# Tuning an antibody against a polymerase nucleotidyl transferase domain

The target is a polymerase nucleotidyl transferase domain-containing protein from unclassified Elusimicrobiota, possibly just one domain of it.

Target (residues carry no prefix): MAKTQNKIKEIIKEYIVLLSQDIEIRKIILFGSFAKGKHYKDSDIDLAIISPDFRDKDHIENMKFLIYKTINLEGPPIEPLPYTPEEYKKCDSRSFLAEIKRTGKVIFSH

Starting antibody Fv (heavy chain H: and light chain L:, each numbered sequentially): VH: EVQLVESGGGLVQPGGSLRLSCAASGFTFSDRRMSWVRQAPGKGLEWVSLISYSGSTYYADSVKGRFIISRDNSKNTLYLQMNSLRAEDTAVYYCARTSKWGAFDVWGQGTTVTVSS VL: DIQLTQSPSFLSASVGDRVTITCRASQGIGLYLAWYQQKPGKAPKLLIYGADILQSGVPSRFSGSGSGTEFKLTISSLQPEDFATYYCQQRNRTSSWTFGQGTRLEIK

All structures and binding effects described here are computed predictions, and none has been measured.

## Round 1

H:S99M changes a CDR-H3 serine that only grazes the target's Asp22. The variant scores above the starting design and becomes the running best. Methionine brushes Lys57 instead, while L:Tyr32 now packs against Asp22. So light a touch explains little, and the benefit may be indirect.

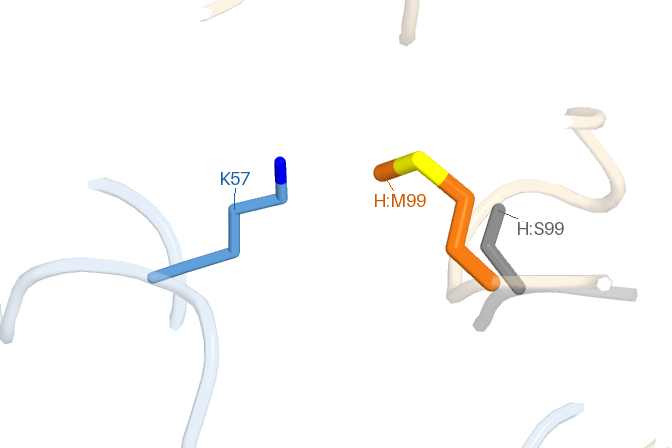
H:S99M near target Lys57, with the old side chain in gray, the new one in orange and the target in blue. Each close-up shows one of several predicted models, with close polar atoms joined by dashes; the discussion ignores those that don't recur across predictions.

## Round 2

In CDR-H2, H:Y53T replaces a tyrosine resting against Glu24, in a target loop. This scores above the running best and is kept. Threonine preserves the packing and adds a hydrogen bond to Glu24, probably because its short side chain holds a hydroxyl at a suitable distance. Elsewhere, H:Arg32 gains a salt bridge to Asp53.

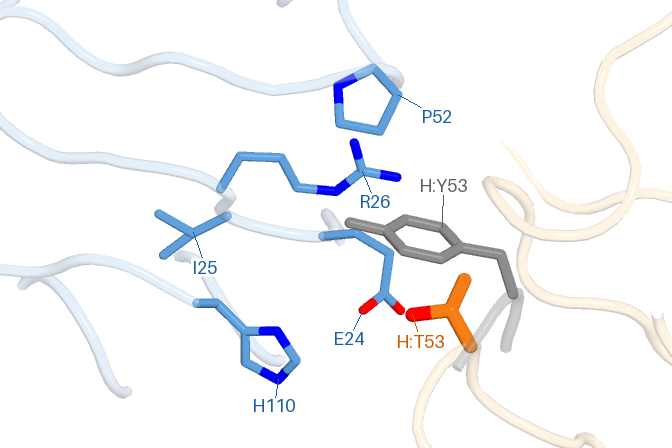
H:Y53T with target Glu24, Arg26 and Pro52.

## Round 3

H:Lys100, in CDR-H3, packs against Lys57, Asn62 and Phe65 and hydrogen-bonds to Asn62. With H:K100M, the design scores above the running best and takes its place. Methionine gives up the hydrogen bond and lies against Phe54 and Phe65, while H:Met99 settles onto Lys57. This aromatic patch likely suits a flexible, nonpolar chain better than a charged one.

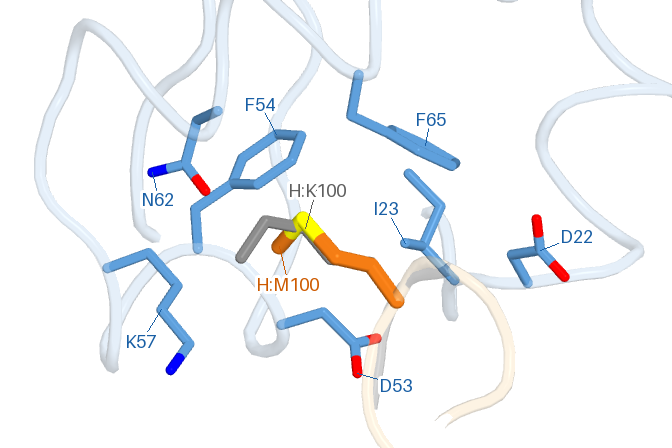
H:K100M among target Phe54, Lys57, Asn62 and Phe65.

## Round 4

L:L31F alters a CDR-L1 leucine that leans on the target's helical Tyr68 and hydrogen-bonds to it through its own backbone. The result scores below the running best, so leucine stays. Phenylalanine still packs on Tyr68, but the hydrogen bond disappears, perhaps because the ring displaces the backbone.

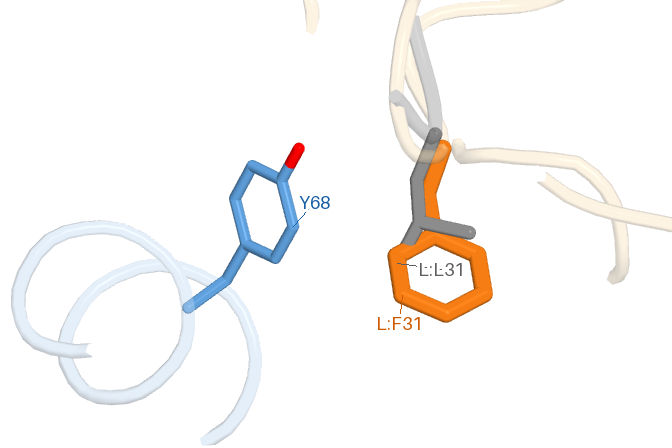
L:L31F beside target Tyr68.

## Round 5

L:I53S swaps out a CDR-L2 isoleucine lying against Glu61 and Lys64. Scoring above the running best, it is carried forward. Serine hydrogen-bonds to both residues, although L:Tyr49 loses its own bond to Glu61. A hydroxyl can both donate and accept, which plausibly suits this charged helix face better than a hydrocarbon does.

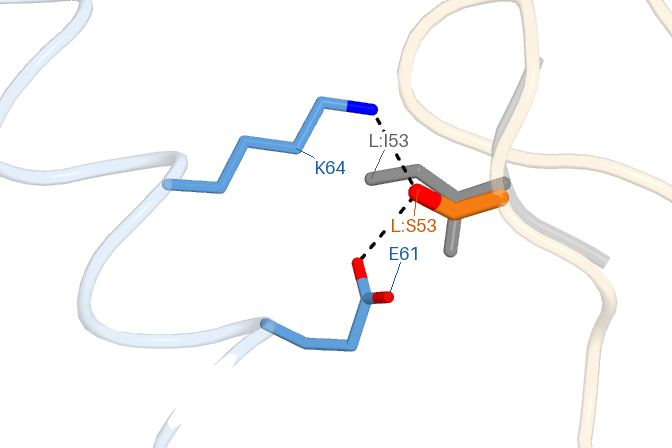
L:I53S with target Glu61 and Lys64.

## Round 6

H:Arg33, in CDR-H1, packs on Asp22 and hydrogen-bonds to the backbone of Gln21. H:R33K scores about level with the running best and is not adopted. Lysine bonds to the backbone at Ser20 and Gln21, and the H:Trp101 backbone bonds to Asp22. However, position 33 no longer packs on Asp22, nor H:Thr53 on Glu24, so gains and losses may cancel.

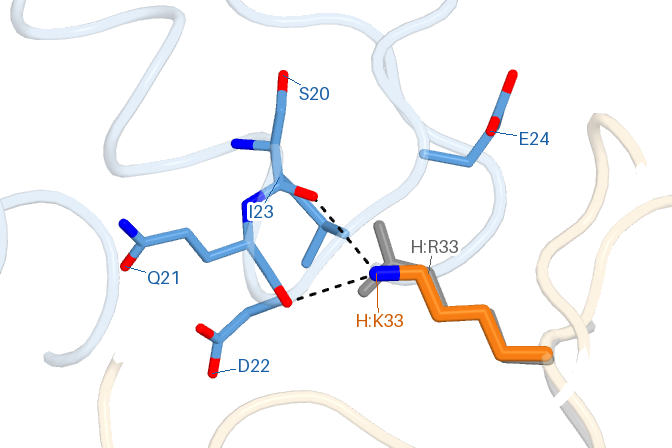
H:R33K along target Ser20 through Glu24.

## Round 7

L:L31Y puts tyrosine in place of the leucine that provides packing and a backbone hydrogen bond to Tyr68. It scores below the running best and is dropped. Like phenylalanine, tyrosine keeps the packing but loses the bond, and H:Thr53 also stops packing on Glu24. Aromatic rings seem to fit here less well than leucine.

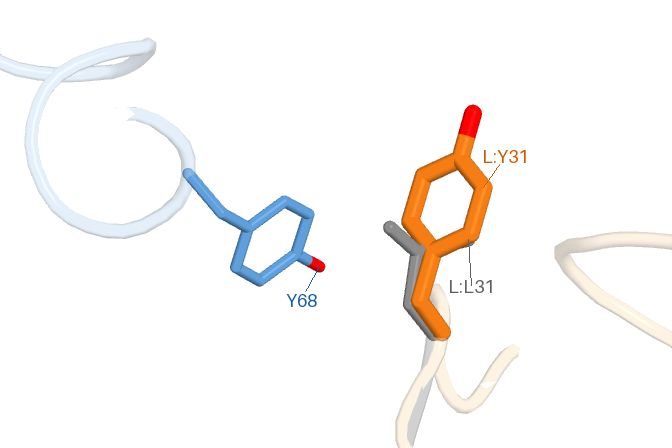
L:L31Y beside target Tyr68.

## Round 8

H:T53K replaces the threonine that packs against and hydrogen-bonds to Glu24. The design scores below the running best, and threonine remains. Lysine still packs there and bonds through its backbone, while H:Arg33 also touches Glu24. But lysine forms no salt bridge, and its charge lands near Arg26, where repulsion is a likely cost.

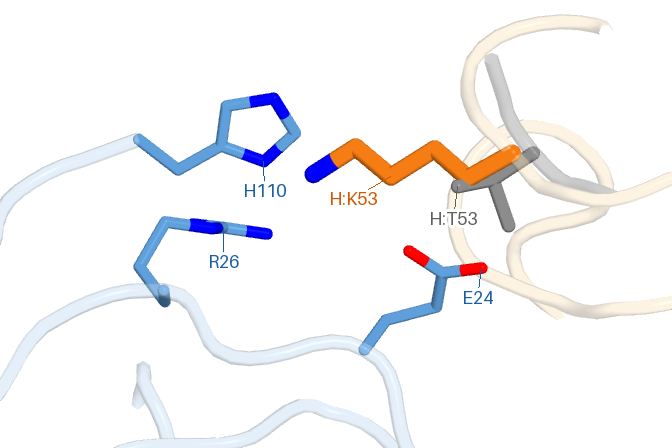
H:T53K near target Glu24 and Arg26.

## Round 9

H:Asp31, in CDR-H1, forms salt bridges with Arg26 and Arg55 and packs on Pro52. H:D31W scores far below the running best and is discarded. Tryptophan merely rests on Arg55. H:Met100 picks up Ile23 and L:Tyr49 regains its bond to Glu61, but these apparently cannot make up for removing a negative charge from between the arginines.

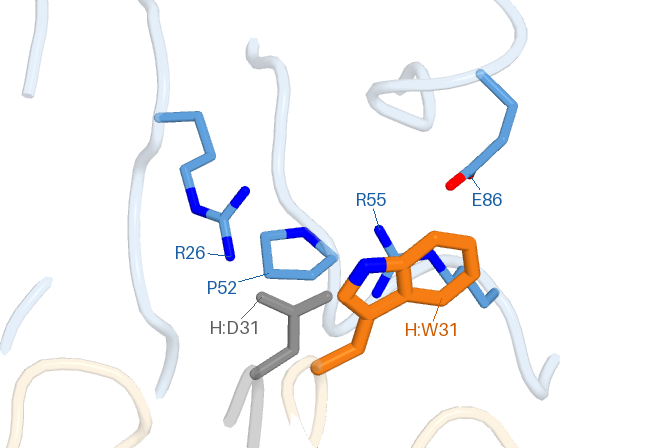
H:D31W with target Arg26, Pro52 and Arg55.

## Round 10

H:R33H/L:S95Y changes the arginine touching Asp22 and the Gln21 backbone, along with a CDR-L3 serine that has no stable target contact. Together they score above the running best, and both are kept. Histidine packs on Asp22 and bonds to the Ser20 backbone, tyrosine packs on Gln21, and L:Arg91 gains a hydrogen bond to Gln21. Fuller coverage of this helical stretch may help, though neither substitution can be credited alone.

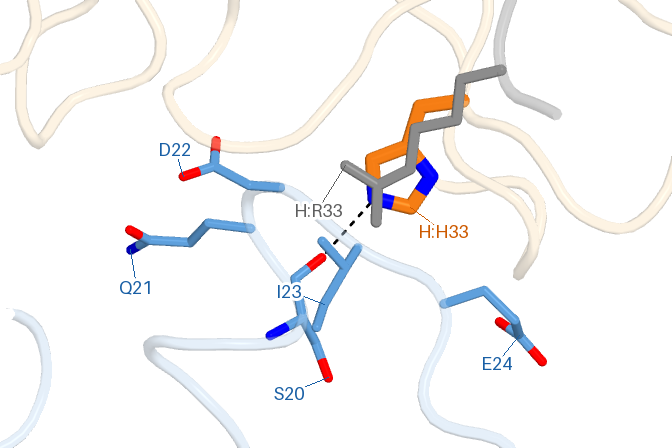
H:R33H along target Ser20 through Glu24.

## Round 11

L:T94S trims a CDR-L3 threonine with no lasting hold on the target. It scores roughly even with the running best, which stays unchanged. Serine makes no lasting contact either, consistent with a position outside the interface.

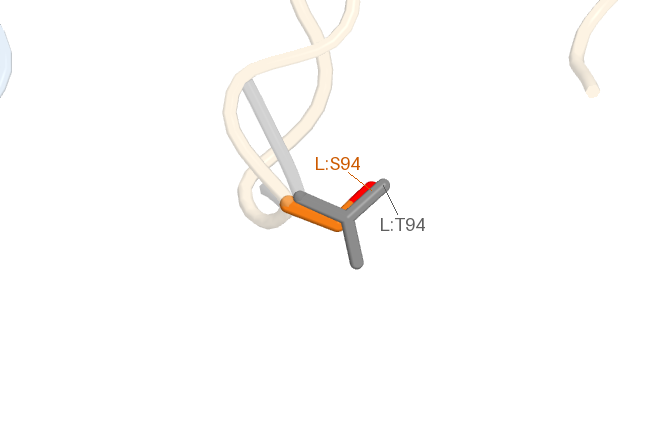
L:T94S, with no target residue close enough to draw.

## Round 12

L:Y32F removes the hydroxyl from a CDR-L1 tyrosine that hydrogen-bonds to Asp22 and Lys69 and packs on Asp22 and Tyr68. This variant scores far below the running best and is set aside. Phenylalanine packs on Tyr68 and Lys69, and the L:Arg93 backbone bonds to Gln21, but the hydroxyl's bonds are gone. That link between oppositely charged target residues appears central to the predicted binding.

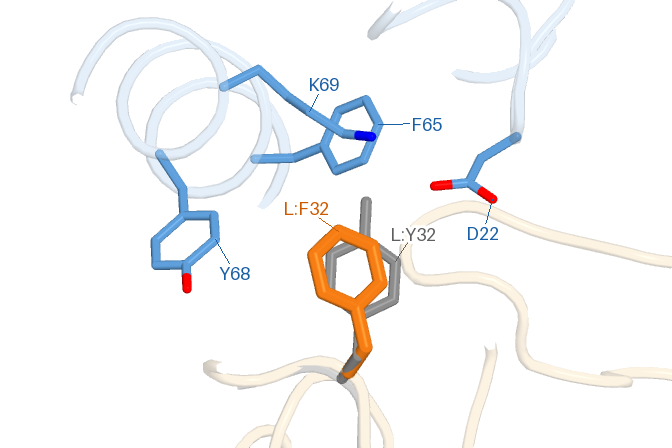
L:Y32F among target Asp22, Phe65, Tyr68 and Lys69.

## Round 13

H:T28I/H:S52Q/H:T98N spans the heavy-chain CDRs. H:Thr28 skims Arg55, while H:Ser52 and H:Thr98 have no steady contacts. The combination scores above the running best and replaces it.

Isoleucine still skims Arg55, asparagine grazes Asp53, and glutamine reaches the Ser20 backbone with a hydrogen bond. H:His33 adds packing on Ile23 and a bond to its backbone, and the L:Arg93 backbone bonds to Gln21. A closer fit along Ser20 to Ile23 could explain the gain, but the individual contributions are unresolved.

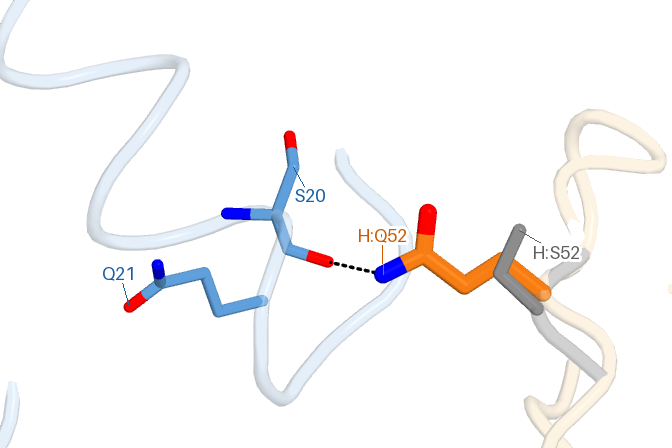
H:S52Q near target Ser20 and Gln21.

## Round 14

H:M99E/L:D52E changes the methionine packed on Lys57 and a CDR-L2 aspartate salt-bridged to Lys64. The pair scores below the running best, so neither is kept. H:Glu99 forms a salt bridge with Lys57 and H:Met100 touches Asp53, but L:Glu52 loses steady contact, and H:His33 lets go of Ser20 and Ile23. These losses probably outweigh the new bridge, though either substitution could be responsible.

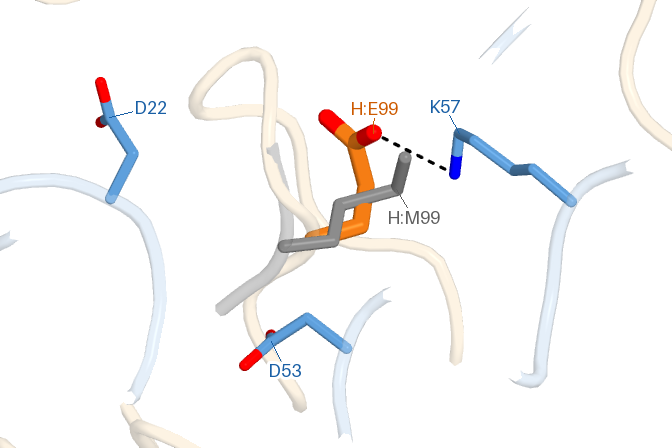
H:M99E with target Asp22, Asp53 and Lys57.

## Round 15

H:M100W/L:Y49D replaces the methionine lying on Phe54, Lys57 and Phe65, and a framework tyrosine packed on Lys57. It scores far below the running best and goes no further. The complex cannot be modelled with confidence, so no new contacts can be assigned. Crowding by tryptophan or loss of the tyrosine's packing are only guesses at the cause.

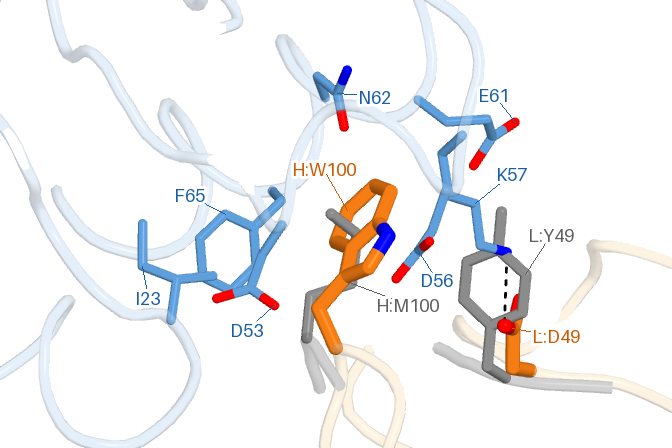
H:M100W/L:Y49D with target Asp56, Lys57, Glu61 and Phe65.

## Round 16

L:Q55E adds a charge to a CDR-L2 glutamine that hydrogen-bonds to Lys57. The design scores on a par with the running best, and glutamine is retained. Glutamate makes a salt bridge to Lys57, and L:Tyr49 packs on Glu61. The cost of pulling charges away from water may offset the added attraction.

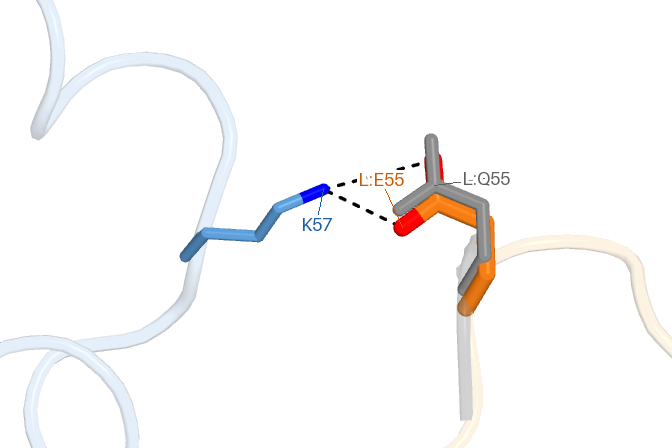
L:Q55E beside target Lys57.

## What the target wants

The best design overall comes from round 13 and scores far above the start, with a confidently predicted interface. It carries H:T28I/H:R33H/H:S52Q/H:Y53T/H:T98N/H:S99M/H:K100M/L:I53S/L:S95Y.

Final sequence: VH: EVQLVESGGGLVQPGGSLRLSCAASGFIFSDRHMSWVRQAPGKGLEWVSLIQTSGSTYYADSVKGRFIISRDNSKNTLYLQMNSLRAEDTAVYYCARNMMWGAFDVWGQGTTVTVSS VL: DIQLTQSPSFLSASVGDRVTITCRASQGIGLYLAWYQQKPGKAPKLLIYGADSLQSGVPSRFSGSGSGTEFKLTISSLQPEDFATYYCQQRNRTYSWTFGQGTRLEIK

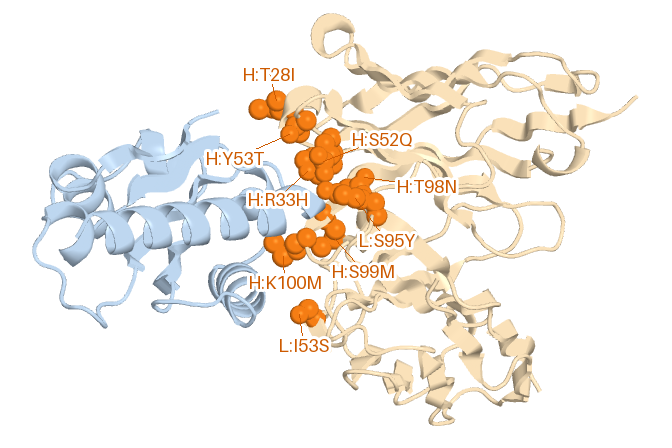
The final complex, with the target in pale blue, the antibody in pale orange and side chains that differ from the start as orange spheres.

The predictions most clearly favor keeping an acidic H:Asp31 between the target's Arg26 and Arg55, and the hydroxyl of L:Tyr32 between Asp22 and Lys69. They favor flexible, nonpolar H:Met100 against Phe54 and Phe65, with H:Met99 beside Lys57, and leucine at L:31 against Tyr68. H:Trp101 also covers the aromatic patch, though it is never varied.

On charged surfaces, small hydroxyl side chains do well: H:Thr53 at Glu24, and L:Ser53 at Glu61 and Lys64. Along Ser20 to Ile23, the favored designs combine backbone-binding H:His33 and H:Gln52 with packing from L:Tyr95, although each arrives alongside other substitutions.

The models argue against aromatic rings at L:31, tryptophan at H:31, phenylalanine at L:32, lysine at H:53 near Arg26, and the H:M100W/L:Y49D pairing. Neither design that adds a salt bridge to Lys57 improves predicted binding, so an opposite charge nearby is not enough by itself.